Substitutions in a nanobody against a DUF7479 domain-containing protein

Target, an archaeal DUF7479 domain-containing protein: MDAKFSDSVKELIGSRGLKLDDVIDVINTAESSKRKINDGSKNLAKKRIGEATIYAVYDNDGNVETAYSHRMVLGDLQKTTDEPDPTNWVCVSCNEKAVVGTVLMTYMGITRSGPAVVCEKCGDAWVEEYLAINTIAAAEGLFEKKKA

Starting nanobody, numbered sequentially along the chain: QVQLVETGGGLVQPGGSLRLSCTASGFTSKIDNMRWVRQAPGKGLEWLSGINIDLNYPSYADSVKGRFTISRDNAKNTLYLQMNSLQPDDTAVYFCAADVLDEDYPDPFAGDESYWGQGTQVTVSS

Folding the sequences together gives this model.
Amino acid sequence: MDAKFSDSVKELIGSRGLKLDDVIDVINTAESSKRKINDGSKNLAKKRIGEATIYAVYDNDGNVETAYSHRMVLGDLQKTTDEPDPTNWVCVSCNEKAVVGTVLMTYMGITRSGPAVVCEKCGDAWVEEYLAINTIAAAEGLFEKKKA
Amino acid sequence: QVQLVETGGGLVQPGGSLRLSCTASGFTSKIDNMRWVRQAPGKGLEWLSGINIDLNYPSYADSVKGRFTISRDNAKNTLYLQMNSLQPDDTAVYFCAADVLDEDYPDPFAGDESYWGQGTQVTVSS
Repeated sequence: MDAKFSDSVKELIGSRGLKLDDVIDVINTAESSKRKINDGSKNLAKKRIGEATIYAVYDNDGNVETAYSHRMVLGDLQKTTDEPDPTNWVCVSCNEKAVVGTVLMTYMGITRSGPAVVCEKCGDAWVEEYLAINTIAAAEGLFEKKKA
Repeated sequence: QVQLVETGGGLVQPGGSLRLSCTASGFTSKIDNMRWVRQAPGKGLEWLSGINIDLNYPSYADSVKGRFTISRDNAKNTLYLQMNSLQPDDTAVYFCAADVLDEDYPDPFAGDESYWGQGTQVTVSS
């Protein structure tokens, strides 16, 4: 798939400290491995690059909508309910409806549960943009301050 | 009185092993996570390993992954750090820290307070 970026999307990605080459790498890796979720019109892919998990959101034609990241390491899926709420996302590799779930999140030695879009079949998880740039970013900042 | 007491530091040759202990006492609130952090001479604090207490879920910094193992004895409120394949650049004061979660806050990511021990010296030298 040939990733395409508008000028406004390039500016957004740059303002978040992300490199276009890394976003392209996330997309190319997801297209070859099928490690992504899709809601019929757009894809959400992820890849751990360095100390960050980088996400790309792009349509089925390769037009990139946004990209973002978090430093927390996602861990095991935690079973929280017998019938978790469905989402519009489908795990592409499993062909299964993804659900609202809970995963372990670790940063700087602190592990806590946090919400994510999860595939119950493979146990993989994705964090949507709002959560990553607001809630997770705030928590990462708080954990950094606990040293002193 | 909240107290964390580290023991087990000392002098060891390169390639050697040590086991650090940290005993927690006097906590009235539930400890959420415990961590090992070190400070090498003339350097800042470096996070090494942590464990979520209820989940028994360990984590490691890349610099120590595979060499250090964190564990806990739930009955004794004691945290351990097994350190293998020690090298001279592992020389530092090693601190135990405990993080207490504010149960009244609904945000699962909100930090509360961290408590620190006095530290124990580890010296790796031939």

None of these binders was made or assayed; all structures and binding effects were computed.

D112Y, in CDR3, gave a predicted gain in affinity over the starting design. The aspartate had only grazed target K146, whereas the tyrosine lay against target I110, R112 and F143 and made a backbone hydrogen bond to K146. Nearby, binder P108 gained a backbone hydrogen bond to target R112, and binder F109 gained contact with target R112 and F143. An uncharged side chain probably suited this partly hydrophobic patch better than a carboxylate, which is costly to strip of water. This candidate became the template.

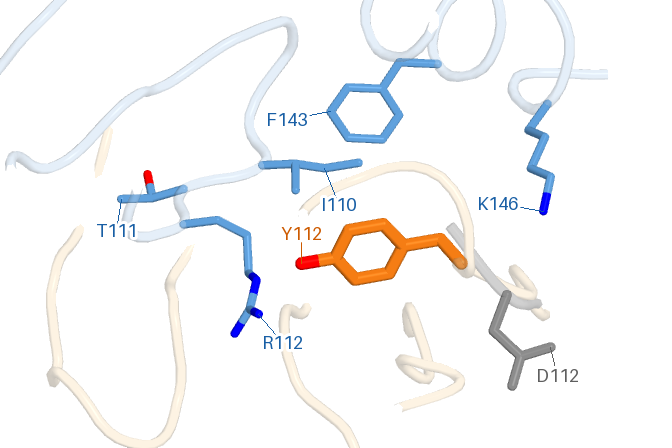
D112Y, with the old side chain in gray, the new one in orange, and target I110, R112, F143 and K146 in blue. Only one of the repeated predictions is pictured each time, with dashes for its possible hydrogen bonds; the text goes by what most predictions agree on, which may be fewer bonds.

Candidate R35Y+F109M. Predicted outcome: a large loss of affinity. In the template, R35 of CDR1 rested on target G109 and I110, and F109 of CDR3 sat among target M72, R112, A139 and F143. The candidate could not be placed reliably on the target, so its contacts were unknown. A rigid ring may have fitted poorly where the flexible arginine had been, or methionine may have been a poor replacement for the aromatic surface. The template was kept.

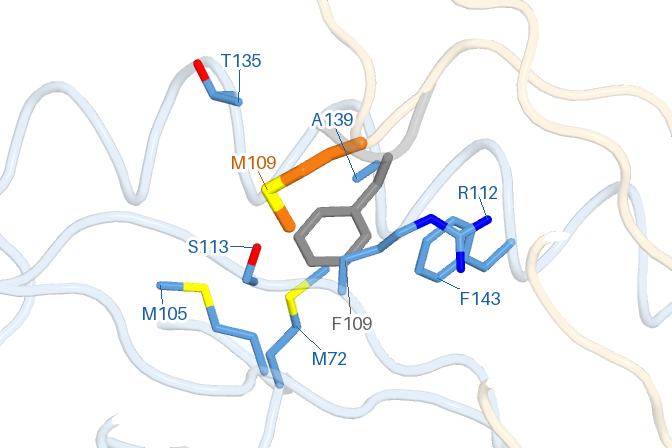
F109M, one of the two substitutions, near target M72, R112, T135, A139 and F143.

Per the model, Y112V probably left recognition of the target intact. Valine kept only the contact with target F143, giving up I110, R112 and the hydrogen bond to K146. Binder L45 shifted from target K147 to K146, and binder F109 from target F143 to T135. That so small a residue could match tyrosine suggested that the earlier gain came more from removing the acid and covering target F143 than from the ring itself. The template retained Y112.

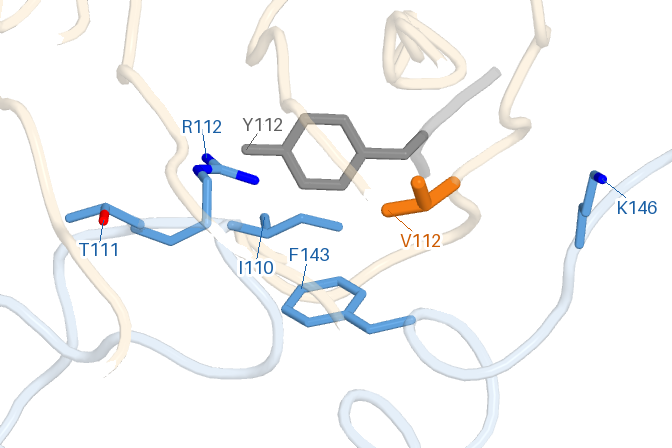
Y112V beside target I110, R112, F143 and K146.

Modelled binding under N33F+R35K was severely impaired. Both positions lay in CDR1, where N33 had touched target I110 and hydrogen-bonded to the backbone of T111, and R35 had covered target G109 and I110. No dependable bound structure emerged. Phenylalanine could not supply the amide's hydrogen bond, and lysine kept the charge of arginine without its flat guanidinium group, so either might have been responsible. Neither was carried forward.

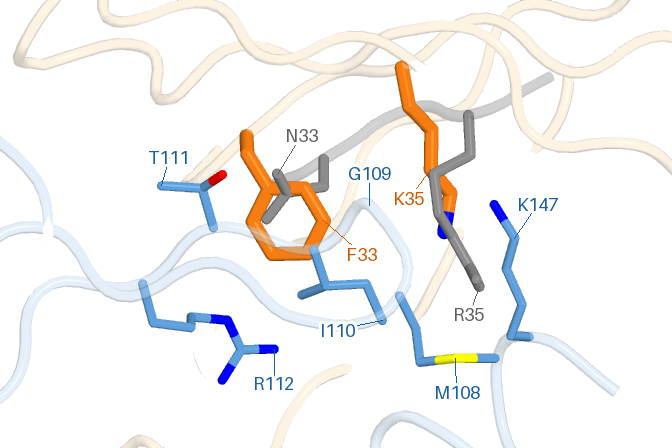
N33F+R35K with target M108 through R112 and K147.

After L101P+Y112F, both in CDR3, the binder showed a predicted gain in affinity over the template. L101 had only brushed target R112, and the proline made no lasting contact. F112 kept target I110, F143 and the backbone hydrogen bond to K146, and now leaned on K146 in place of R112. Binder P108 reached target S113 and G114, binder F109 traded target R112 and F143 for T135, and binder D99 left target I110. Proline may have stiffened the loop, or losing the hydroxyl may have suited the nonpolar patch; the two effects were not separated. The pair entered the template.

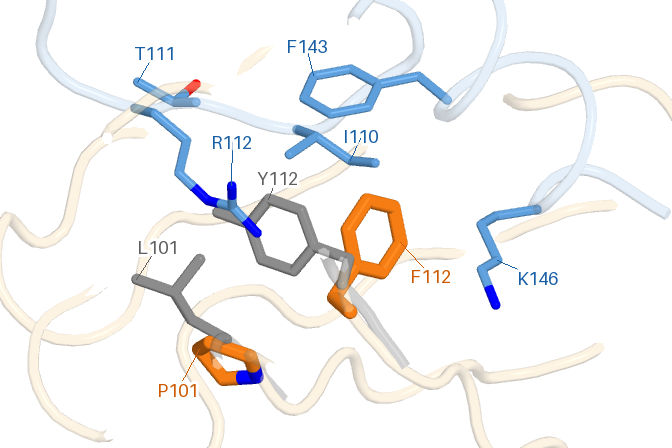
L101P+Y112F with target I110, R112, F143 and K146.

Candidate N33D+S114T. Predicted outcome: a steep drop in affinity. Binder N33 had contacted target I110 and bonded to the T111 backbone, while S114 in CDR3 had lain against target K146. The new complex was too uncertain to interpret. Aspartate has nearly the shape of asparagine but is charged and cannot donate a side-chain hydrogen bond, a plausible liability next to a strand backbone. The added methyl of T114 could also have contributed. The template was unchanged.

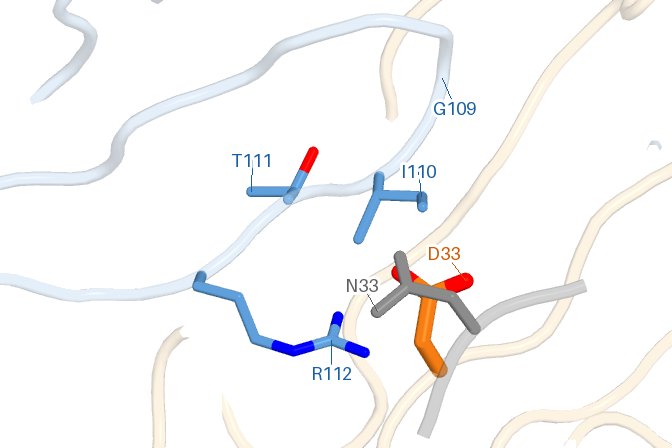
N33D, one of the two substitutions, beside target G109, I110, T111 and R112.

According to the model, P108I+A110S probably enhanced recognition of the target by a wide margin. In CDR3, P108 had touched target S113 and G114 and made a backbone hydrogen bond to R112. Isoleucine reached target M72, M105, R112, G114, A139 and F143, and formed a main-chain to main-chain hydrogen bond with S113. Binder S110 kept the backbone bond to target R112 that alanine had made, and binder F112 gained contact with that arginine.

The contacts pointed toward position 108, where a branched hydrophobic side chain could fill the space between the target's strand and helix, and where replacing proline freed a backbone NH. This remained an inference, since neither substitution was tried alone. Both were taken into the template.

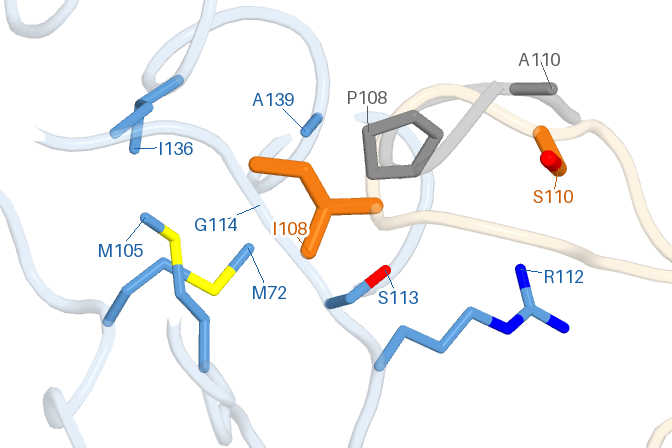
P108I+A110S among target M72, M105, R112, S113, G114 and A139.

Predicted binding under I51V+E113R was preserved. Position 51 in CDR2 only skimmed target G109 with either side chain. In CDR3, E113 had formed a salt bridge with target K146, which the arginine scarcely reached, and binder D99 regained contact with target I110. The salt bridge therefore seemed dispensable, as ion pairs exposed to water often are. With no clear advantage, the candidate was set aside.

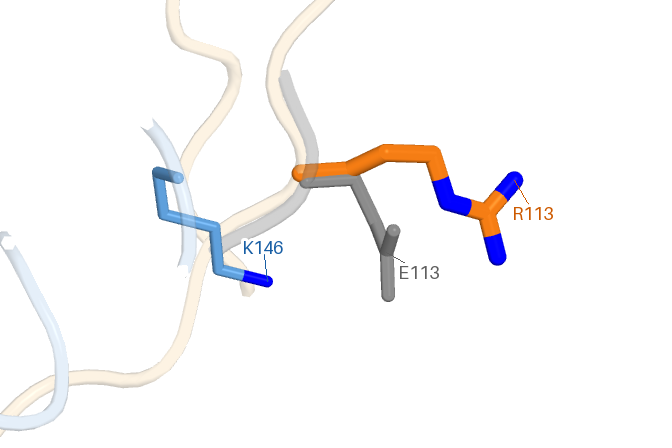
E113R, one of the two substitutions, next to target K146.

After R35I+Y57N, the binder showed a large computed loss in affinity relative to the template. There, R35 contacted target G109 and I110 and also hydrogen-bonded to the backbone of K146; isoleucine reached only G109. In CDR2, Y57 had covered target L104 and T111, which asparagine hardly met. Binder L45 lost target A148, binder N52 lost its packing against target T111, and the E113 salt bridge disappeared, though binder D99 gained one with target R112. Shortening both side chains probably loosened two parts of the interface at once. Neither substitution was kept.

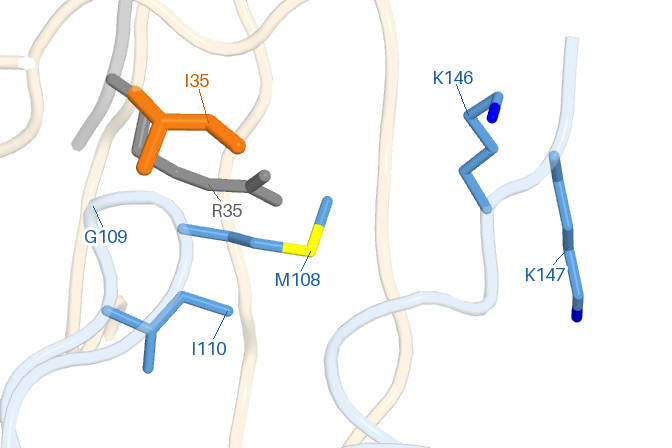
R35I, one of the two substitutions, with target M108, G109, I110, K146 and K147.

Candidate N33W. Predicted outcome: a major loss of affinity. The asparagine had fitted against target I110 while bonding to the T111 backbone, and with tryptophan the model found no convincing way to seat the binder. As a lone substitution, this showed that position 33 was sensitive in its own right. A need for a small, neutral hydrogen-bonding group would also fit the losses in the candidates carrying F33 and D33. The template kept its asparagine.

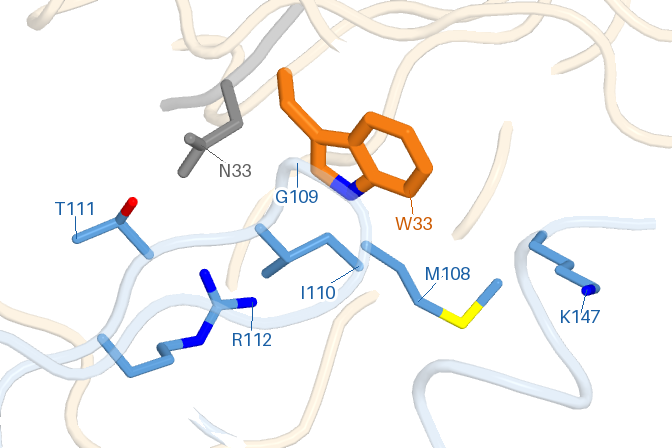
N33W with target M108 through R112 and K147.

Per the model, D32Y+F112D probably impaired recognition of the target severely. D32 in CDR1 had formed a salt bridge with target R112, and binder F112 had nestled among target I110, R112, L142, F143 and K146. No trustworthy placement was obtained. The candidate removed a charge pair and returned an acid to a position where tyrosine had fared better, so both changes were suspect, though the cost of D32Y alone was unknown. It was dropped.

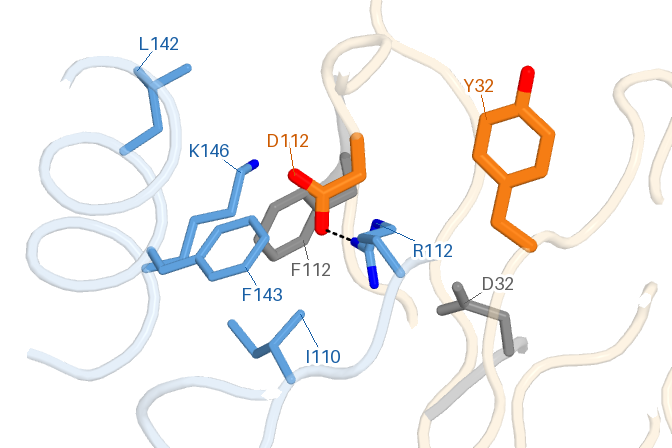
D32Y+F112D with target I110, R112, L142, F143 and K146.

Under D107Q+S110H, both in CDR3, binding was expected to be preserved. D107 had made only glancing contact with target R112 and S113; glutamine lay against S113 and made a backbone hydrogen bond to R112. Histidine kept the backbone bond from position 110 to target R112, while binder F109 lost target P115. Alanine, serine and histidine had now all supported that bond, suggesting that the side chain there mattered little. The template stayed as it was.

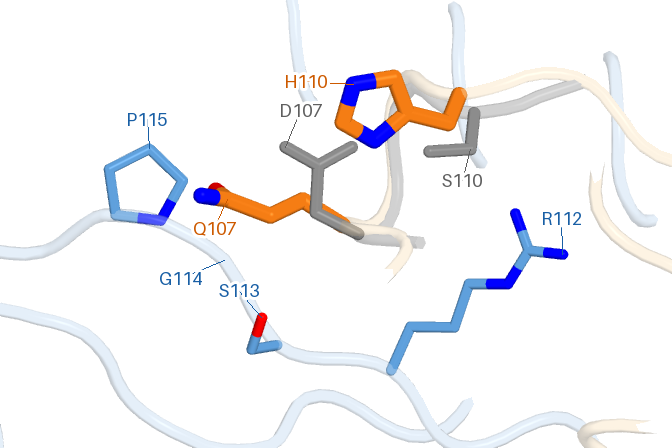
D107Q+S110H alongside target R112, S113, G114 and P115.

After R35H+G50N, predicted affinity fell far below that of the template. Binder R35 had spanned target G109, I110 and the K146 backbone, and G50 in CDR2 had just reached target G109. The candidate's position on the target was unresolved. Histidine was probably too short to replace the arginine, and a side chain at position 50 may have crowded the target's loop. Both substitutions were discarded.

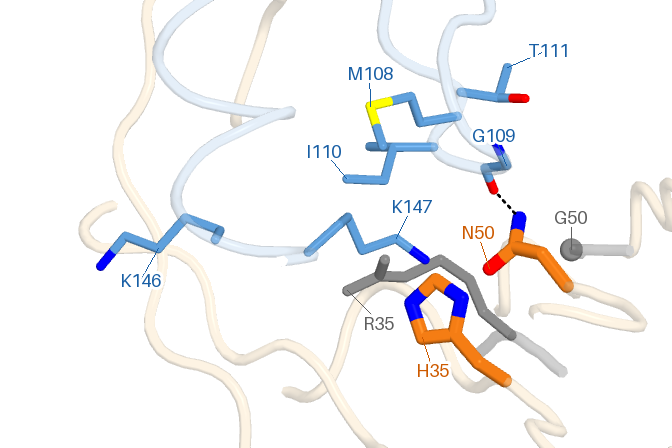
R35H+G50N near target M108, G109, I110 and K146.

Candidate P106S. Predicted outcome: essentially no change in affinity. Proline and serine both rested against target R112, so this CDR3 contact apparently did not depend on the proline ring. The template retained P106.

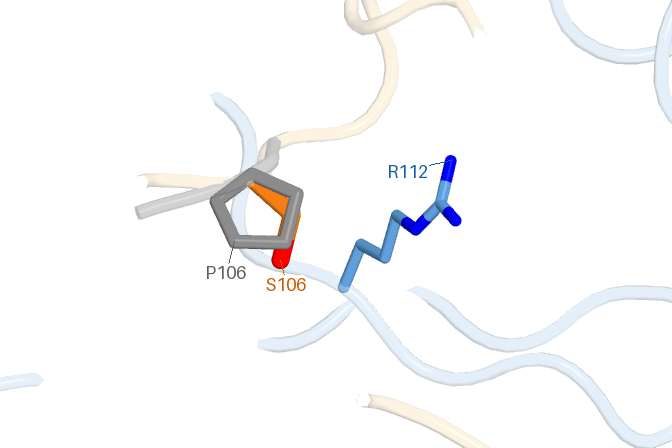
P106S beside target R112.

In the model, N52S probably impaired recognition of the target. This CDR2 asparagine had both touched target T111 and hydrogen-bonded to its backbone. Serine kept the contact but lost the bond, most likely because its hydroxyl could not reach as far as the amide. The substitution was not adopted.

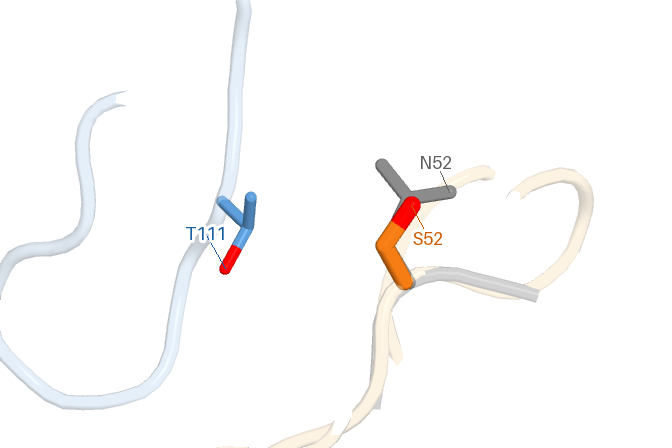
N52S beside target T111.

The best design overall was the template carrying L101P+P108I+A110S+D112F relative to the start. It was predicted to bind far better than the starting nanobody, and its interface was modelled with confidence.

Final sequence: QVQLVETGGGLVQPGGSLRLSCTASGFTSKIDNMRWVRQAPGKGLEWLSGINIDLNYPSYADSVKGRFTISRDNAKNTLYLQMNSLQPDDTAVYFCAADVPDEDYPDIFSGFESYWGQGTQVTVSS

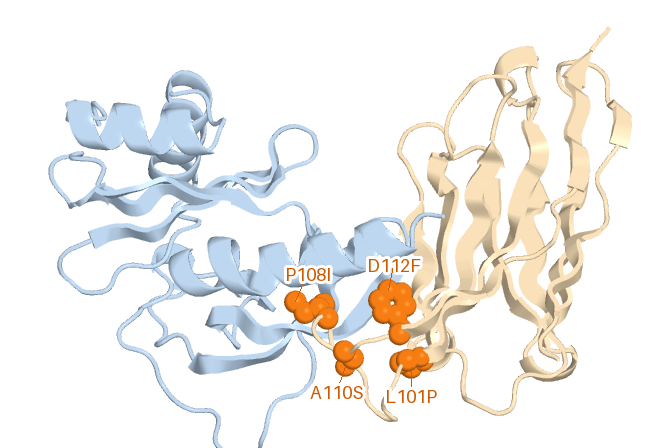
The whole final complex, with the target in pale blue, the binder in pale orange and the side chains that differ from the start as orange spheres.

Taken together, the predictions favored a binder that hydrogen-bonded to the backbone of the target strand around T111 and S113 and covered the hydrophobic surface between that strand and the helix bearing A139 and F143. In CDR3, this meant isoleucine at 108, seen together with S110, and an uncharged, largely nonpolar residue at 112. The best design had phenylalanine there, though valine had matched tyrosine. In CDR1 and CDR2, the predictions favored asparagines at 33 and 52, both bonded to the backbone of target T111. They also supported keeping binder R35, since every candidate that replaced it fared far worse, although each carried a second substitution. The case for binder D32, Y57 and F109 likewise rested on paired changes.

Binder positions 51, 106, 107, 110 and 113 tolerated the substitutions tried. The changes to avoid, by these predictions, were a bulky residue or probably an acid at 33, a shorter side chain at 52 and probably at 35, and aspartate at 112.